Student: The target is a CheY-like chemotaxis protein from Sphingomonas, with this sequence: MNDLRTIILVEDDPDIAILAQLALTEIGGFEVTHYGSGPALLEDSAAIVPDLYLLDYRLPDMTGEELLARLREDPQSAAVPAIFMTASLMPDRIKALKVAGAMDVIAKPFDPLTLADELRARFRNAQS

The starting design is an 88-residue minibinder: NPVFDSFAIAAEILSDALAEGRGTIKARELKRILRRLFRIIVEHQLRVERETGESGETAADAAARTDELVEAYQRYLDERFAEVEAAQ

Predicted structure:
């Protein structure tokens, strides 16, 4: 319980990234590392192996699905769960993302007060 | 308005964190970001209420109410962050 401590956030909008980081650290108590793009994460040889990837579904240089596939190619990160942030919560979209390997999805825009609890709930559900 | 209530609590927590020296962001920048996301979520909420019939508002009335809520939130932010902003 408290297995979720470290999060890698991939988010290209700097305002959203700043608010998500503050909400997750100051309200949620998580340790957050932020990358502004998929390539930035993939090219960082010093990147930590987090407890969770929080990935924007739409990224400018590659899709969130493509990024997840690349993370799954590296044995050190392949088992790390991923949650997508998406503007679309259509059941077909959620099902497709889970087939692609995502643990779950959360809505975008998010509520900064509740974001941390939303992540915790999804993380716990996958472990039970 | 429940979005206002949620965003007000978040602003309170984050302003306290900045006042305690946590985080490197300037208060005026955090206020700008909070206002931006607040507007986006309120616009979405009011649009859904019109489209589902929960509200009889016209689009023009909803836009005016959005502006009023955003201005109220701006005043809340200005008051809440005043000490931190003066210290930076």
């Amino acid at each position: 319980m408290n297995d979720l401590r470290t999060i890698i956030l991939v988010e290209d909008d700097p305002d959203i990234a700043i608010l998500a980081q503050l909400a997750l650290t100051e309200i949620g108590g998580f340790e957050v590392t932020h990358y502004g793009s998929g390539p930035a994460l993939l090219e960082d040889s010093a990147a930590i192996v987090p407890d969770l990837y929080l990935l924007d579904y739409r990224l400018p240089d590659m899709t969130g699905e493509e990024l997840l596939a690349r993370l799954r190619e590296d044995p050190q990160s392949a088992a790390v769960p991923a949650i997508f942030m998406t503007a679309s919560l259509m059941p077909d979209r959620i099902k497709a993302l889970k087939v692609a390997g995502a643990m779950d999805v959360i809505a975008k825009p998010f509520d900064p007060l509740t974001l941390a609890d939303e992540l915790r709930a999804r993380f716990r559900n996958a472990q039970s | 308005n429940p979005v206002f209530d949620s965003f007000a609590i978040a602003a309170e927590i984050l302003s306290d964190a900045l006042a305690e020296g946590r985080g490197t962001i300037k208060a005026r920048e955090l206020k700008r970001i909070l206002r931006r996301l607040f507007r986006i979520i309120v616009e979405h909420q009011l649009r859904v209420e019109r489209e589902t019939g929960e509200s009889g508002e016209t689009a023009a009335d909803a836009a005016a109410r959005t502006d009023e809520l955003v201005e109220a939130y701006q005043r809340y932010l200005d008051e809440r962050f005043a000490e931190v902003e003066a210290a930076q």

Where do the two meet?

Tutor: The target offers a hydrophobic surface made of Ile18, Leu19, Leu22 and Ile27 on a helix, and Pro109, Pro112 and Leu113 on a loop. Its acidic Asp13, Asp15, Glu26 and Asp111 also belong to the site. The binder covers this surface with its first two helices and the loop between them. All structures and changes in binding here are computed predictions, unconfirmed by measurement.

Student: Each trial is compared with the incumbent, the best design so far. What does S6R do in the binder's first helix?

Tutor: It is predicted to be beneficial and is carried forward. Ser6 hydrogen-bonds to the target's Asp111, whereas Arg6 forms a salt bridge with it and rests against both that aspartate and Leu113. The longer side chain may help by covering more surface while keeping a polar tip, so charge need not be the reason.

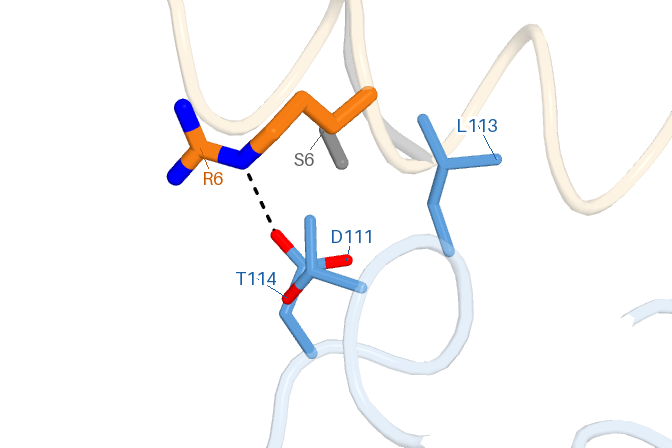
S6R is shown with the old side chain in gray, the new one in orange, and target Asp111, Leu113 and Thr114 in blue. Only one of the repeated predictions is pictured each time, with dashes for its possible hydrogen bonds; the text goes by what most predictions agree on, which may be fewer bonds.

Student: What about R22H, in the binder's loop?

Tutor: Computed binding goes down sharply. Arg22 lies against the target's Glu26 and pairs with its charge. His22 keeps contact and makes a hydrogen bond, but histidine is shorter and mostly uncharged, so the missing salt bridge is the likely cost.

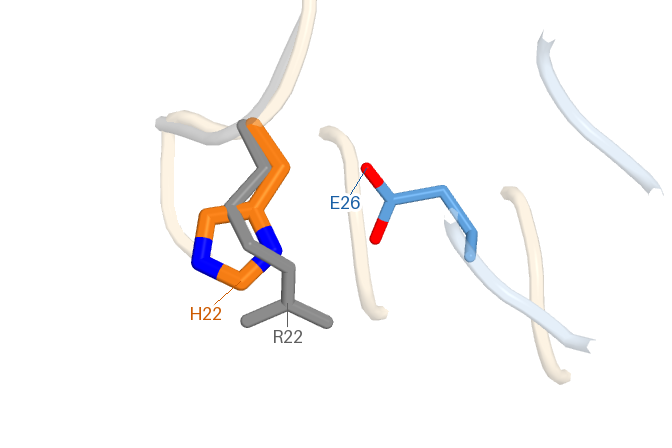
R22H is shown beside target Glu26.

Student: And I33G, in the second helix?

Tutor: It comes out far behind in the prediction. Ile33 sits against the target's Asp15, Ile18 and Leu19, while glycine only grazes Asp15 and Leu19. The binder's Ile25, Glu29 and Arg32 pick up contacts, and its Arg6 loses packing against target Asp111. Glycine probably leaves a hollow in the interface and weakens the helix too.

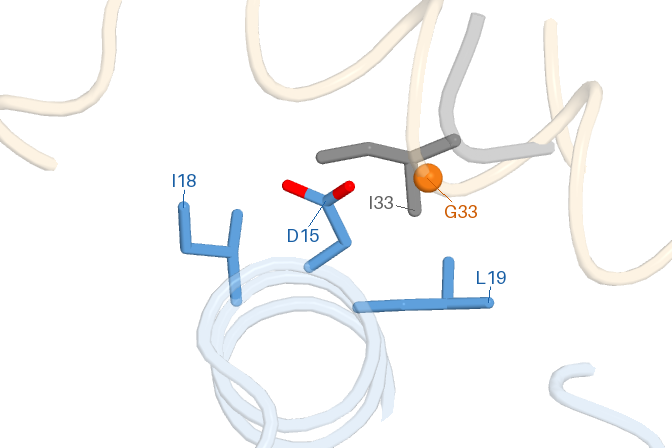
I33G is shown with target Asp15, Ile18 and Leu19.

Student: How does R80E fare in the third helix?

Tutor: It is predicted to bind much worse. Neither side chain keeps in touch with the target, so the contacts don't explain this. Reversing the charge might disturb the binder's fold or its attraction to an acidic site, but that is conjecture.

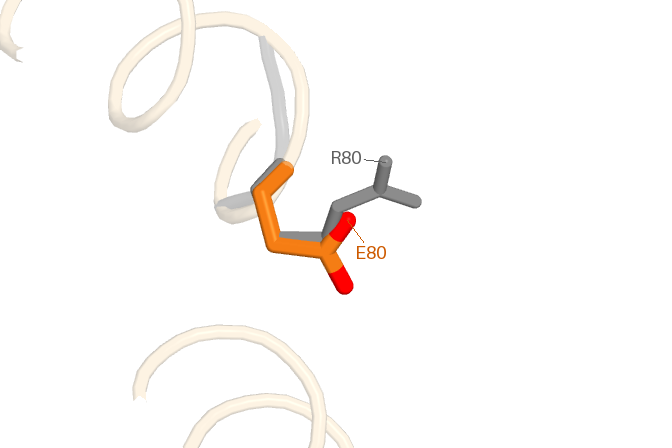
R80E is shown with no target residue near enough to draw.

Student: What happens with L30R, in the second helix?

Tutor: Predicted affinity is far lower. Leu30 rests on the target's Leu22, and Arg30 keeps that contact while adding a salt bridge to Glu26. However, the binder shifts: its Ala10 leaves target Pro112 and Leu113, and its Arg6 loses packing against Asp111. The new charge pair apparently cannot repay the poorer fit.

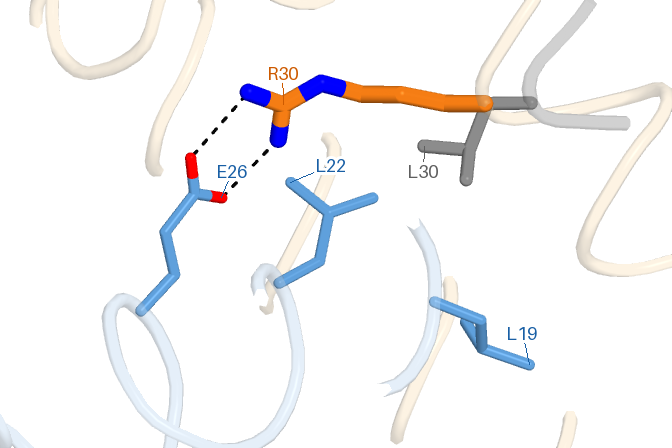
L30R appears with target Leu19, Leu22 and Glu26.

Student: What does the loop replacement R22F give?

Tutor: It is predicted to be strongly deleterious. The model cannot place this variant reliably, so there are no new contacts to interpret. Phenylalanine has no charge to pair with the target's Glu26 as Arg22 does, which is a plausible cause.

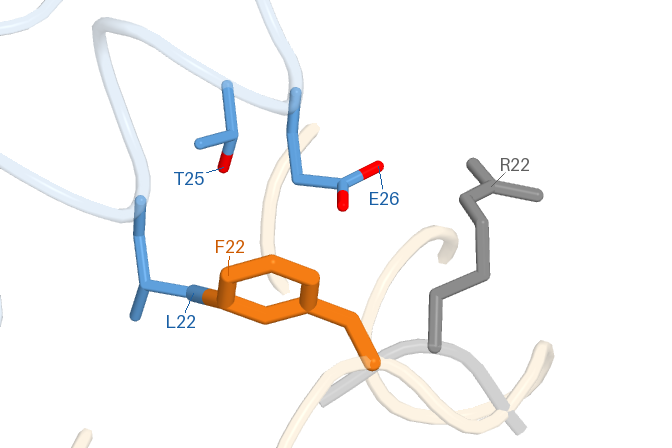
R22F appears with target Leu22, Thr25 and Glu26.

Student: And R6Y, in the first helix?

Tutor: Computed binding goes down steeply, and no dependable arrangement of the complex emerges. Arg6 lies along the target's Asp111 and Leu113, and a broad, rigid ring may be unable to follow the same path.

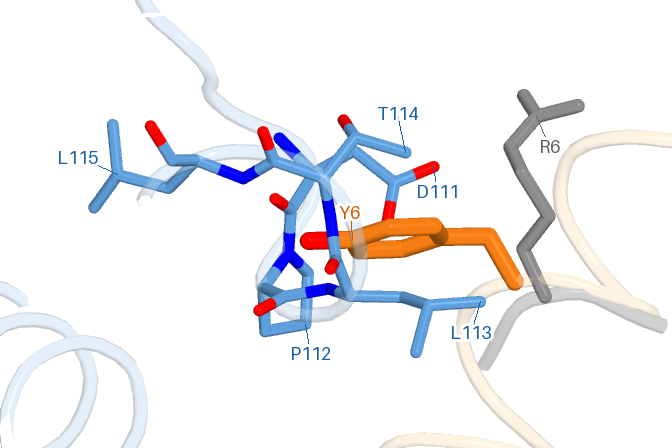
R6Y is laid onto the earlier design's pose, near target Asp111, Pro112 and Leu113.

Student: How about R36E, in the second helix?

Tutor: This variant is predicted to bind far worse, and its placement is uncertain. Arg36 forms salt bridges with the target's Asp13 and Asp15. Glutamate would bring a negative charge to that acidic pair, presumably turning attraction into repulsion.

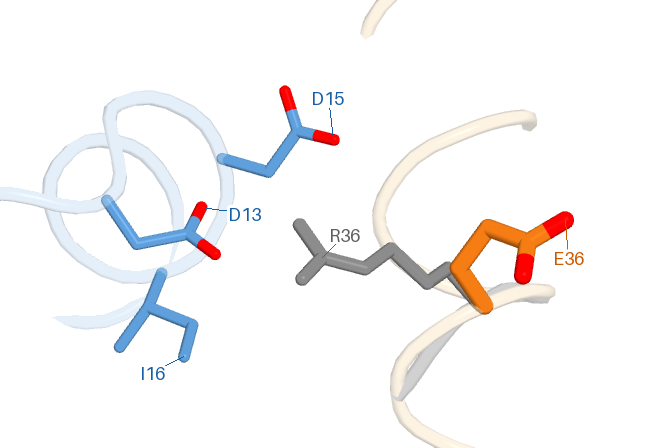
R36E is overlaid on the earlier design's pose, with target Asp13, Asp15 and Ile16.

Student: What does A10V do in the first helix?

Tutor: It comes out ahead in the prediction, so the incumbent is now S6R+A10V. Like alanine, Val10 touches the target's Pro112 and Leu113, and its extra methyl groups probably fill that nonpolar space more fully. Elsewhere, binder His44 gains contact with target Pro109, binder Ile33 loses target Leu19, and Arg6 stops packing against target Asp111 but keeps the salt bridge.

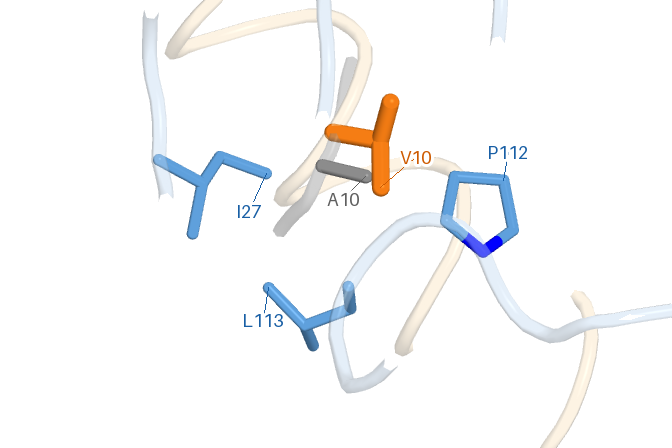
A10V is shown with target Ile27, Pro112 and Leu113.

Student: What about reversing a charge with R6E?

Tutor: That is predicted to be neutral, and the incumbent keeps Arg6. Glu6 gives up the salt bridge and puts a like charge near the target's Asp111, yet it still leans on Leu113. This suggests that a long, flexible side chain with a polar end matters more here than the sign of its charge.

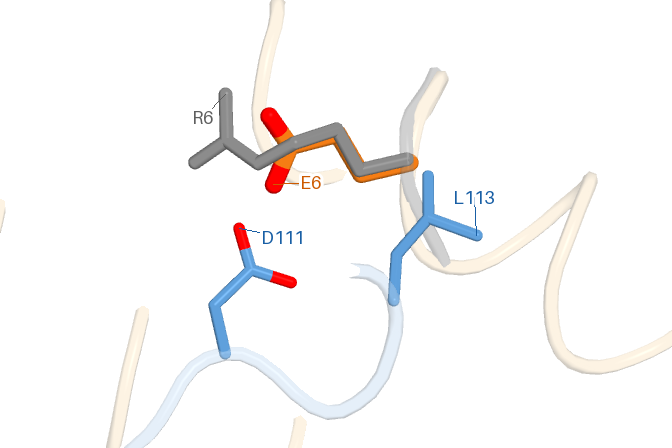
R6E is shown beside target Asp111 and Leu113.

Student: How does R36Y compare with the incumbent?

Tutor: Its predicted affinity is much lower. Tyr36 still rests against the target's Asp15, but the salt bridges to Asp13 and Asp15 are gone. Binder Ile33 regains target Leu19, while binder His44 loses Pro109. Together with R36E, this points to a need for positive charge at this position.

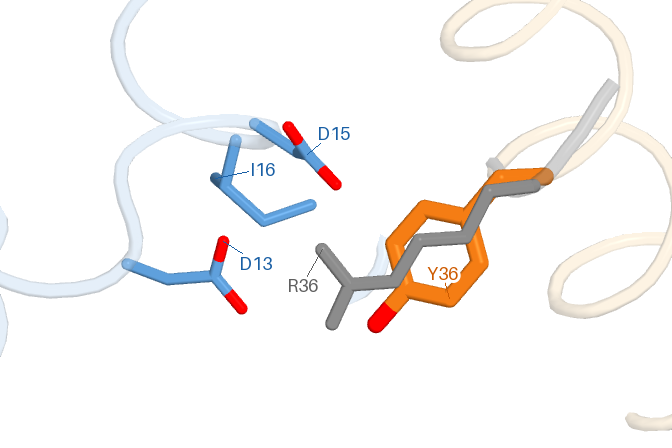
R36Y appears with target Asp13, Asp15 and Ile16.

Student: And the replacement R6I?

Tutor: It falls far behind in the prediction, with no trustworthy binding geometry. Arginine and glutamate both reach the target's Leu113 while presenting a polar end near Asp111. Isoleucine is branched and wholly nonpolar, and may share tyrosine's difficulty in adapting to that spot.

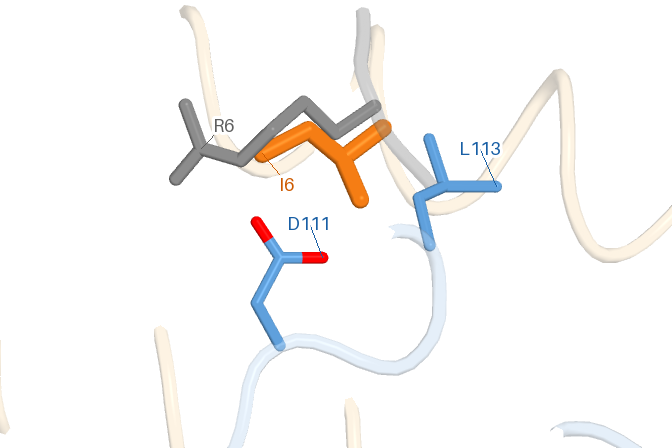
R6I appears beside target Asp111 and Leu113.

Student: What comes of I13F, also in the first helix?

Tutor: Computed binding goes down a long way. Ile13 touches the target's Ile27, and Phe13 touches Glu26 as well. The added contact is not necessarily a better fit, since the ring may be too bulky for the space that isoleucine occupies.

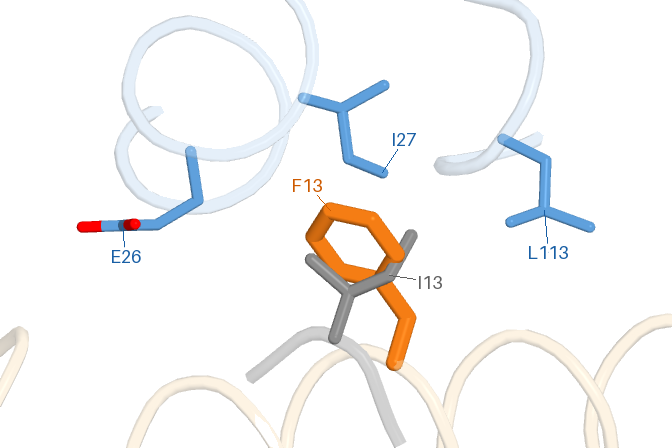
I13F is shown among target Glu26, Ile27 and Leu113.

Student: What is the prediction for R22Y?

Tutor: It is predicted to bind much worse. Tyr22 lies against the target's Leu22 and Glu26 and hydrogen-bonds to Thr25, but the salt bridge disappears, as does the contact between binder His44 and target Pro109. Histidine, phenylalanine and tyrosine all fall well short of arginine, which suggests that the charge pair with Glu26 is what counts.

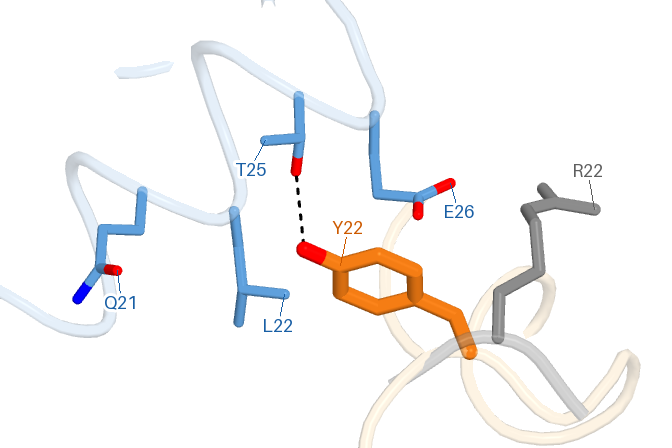
R22Y is shown with target Gln21, Leu22, Thr25 and Glu26.

Student: How about L34K, in the second helix?

Tutor: It is predicted to be highly deleterious, and the binder's position on the target is left unresolved. Leu34 meets the target's Leu19 in a hydrophobic contact. Lysine would change the shape there and probably bury a charge without a partner.

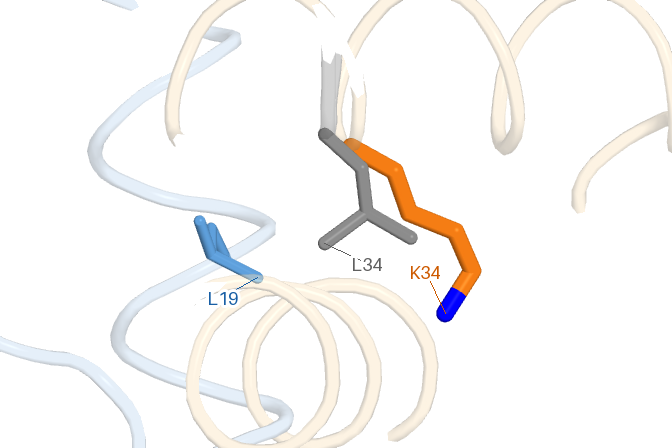
L34K is superimposed on the earlier design's pose, beside target Leu19.

Student: And I41N, farther along that helix?

Tutor: Predicted affinity is higher, and the replacement joins the incumbent. Both Ile41 and Asn41 rest on the target's Pro109, so the contacts offer no clear explanation. A small polar side chain may simply suit the surroundings of that target loop better.

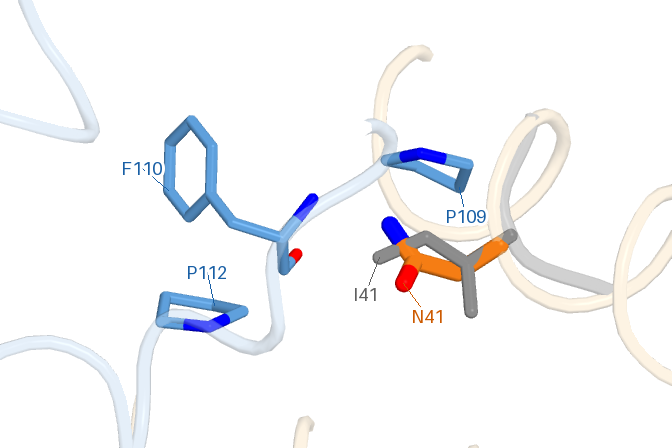
I41N appears with target Pro109, Phe110 and Pro112.

Student: What does L34W do?

Tutor: It comes out well behind in the prediction. Trp34 keeps leucine's contact with the target's Leu19, and binder Val10 gains one with target Ile27, so no lost contact accounts for the large drop. Taken with L34K, it suggests that this position needs a side chain that is both nonpolar and of moderate size.

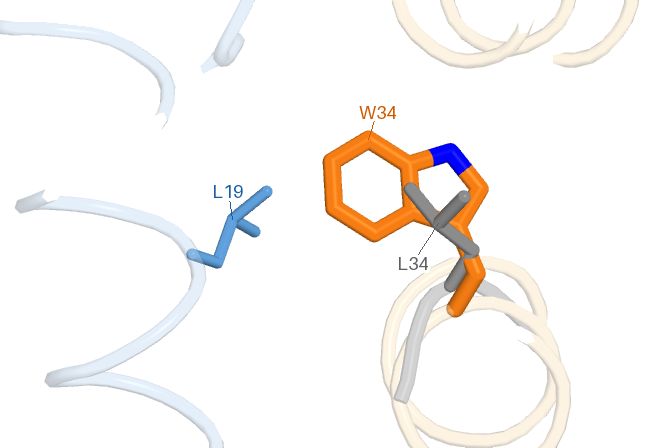
L34W is shown beside target Leu19.

Student: And L37R, one helical turn along?

Tutor: Computed binding goes down heavily. Leu37 touches the target's Leu19, and Arg37 reaches Ile16 too. However, binder Leu34 loses its contact with Leu19, and binder Arg36 loses both its salt bridge to target Asp13 and its packing against Asp15. A long, charged residue on this hydrophobic patch seems to unsettle its neighbors.

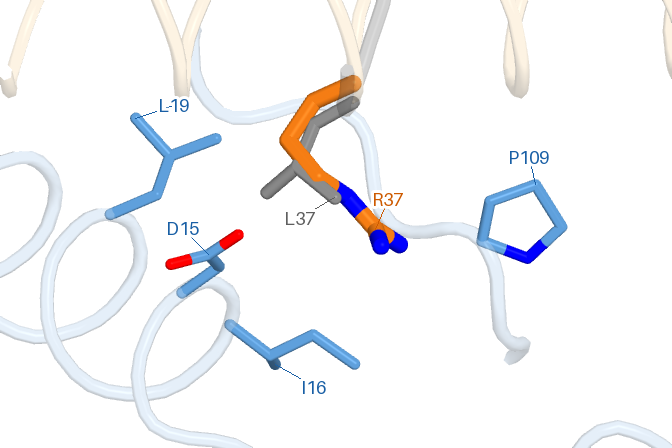
L37R appears with target Asp15, Ile16, Leu19 and Pro109.

Student: Which design is best overall?

Tutor: S6R+A10V+I41N, which is predicted to bind far better than the starting design and has a confidently modelled interface. Its sequence is: NPVFDRFAIVAEILSDALAEGRGTIKARELKRILRRLFRINVEHQLRVERETGESGETAADAAARTDELVEAYQRYLDERFAEVEAAQ

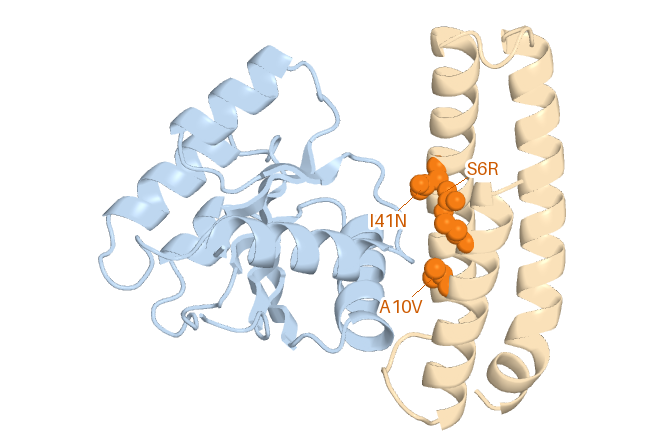
The whole final complex is shown with the target in pale blue, the binder in pale orange, and side chains that differ from the start as orange spheres.

Student: So what does this target want from a binder?

Tutor: The predictions favor a core of medium-sized aliphatic side chains. The binder's Ile13 meets target Ile27, its Ile33 meets Ile18, and its Leu34 and Leu37 meet Leu19. Valine is preferred to alanine at binder position 10, against target Pro112 and Leu113, and leucine to arginine at position 30.

Around that core, they favor binder Arg22 facing target Glu26, and binder Arg36 facing Asp13 and Asp15. Binder position 6 seems to want a long, flexible, polar-tipped side chain of either charge against target Leu113. At position 41, beside target Pro109, asparagine is preferred to isoleucine.

They argue against aromatic rings at binder positions 6, 13, 22, 34 and 36, isoleucine at 6, glycine at 33, and positive charges at 30, 34 and 37. They also disfavor glutamate in place of the binder's Arg36 or Arg80, even though Arg80 makes no lasting contact with the target.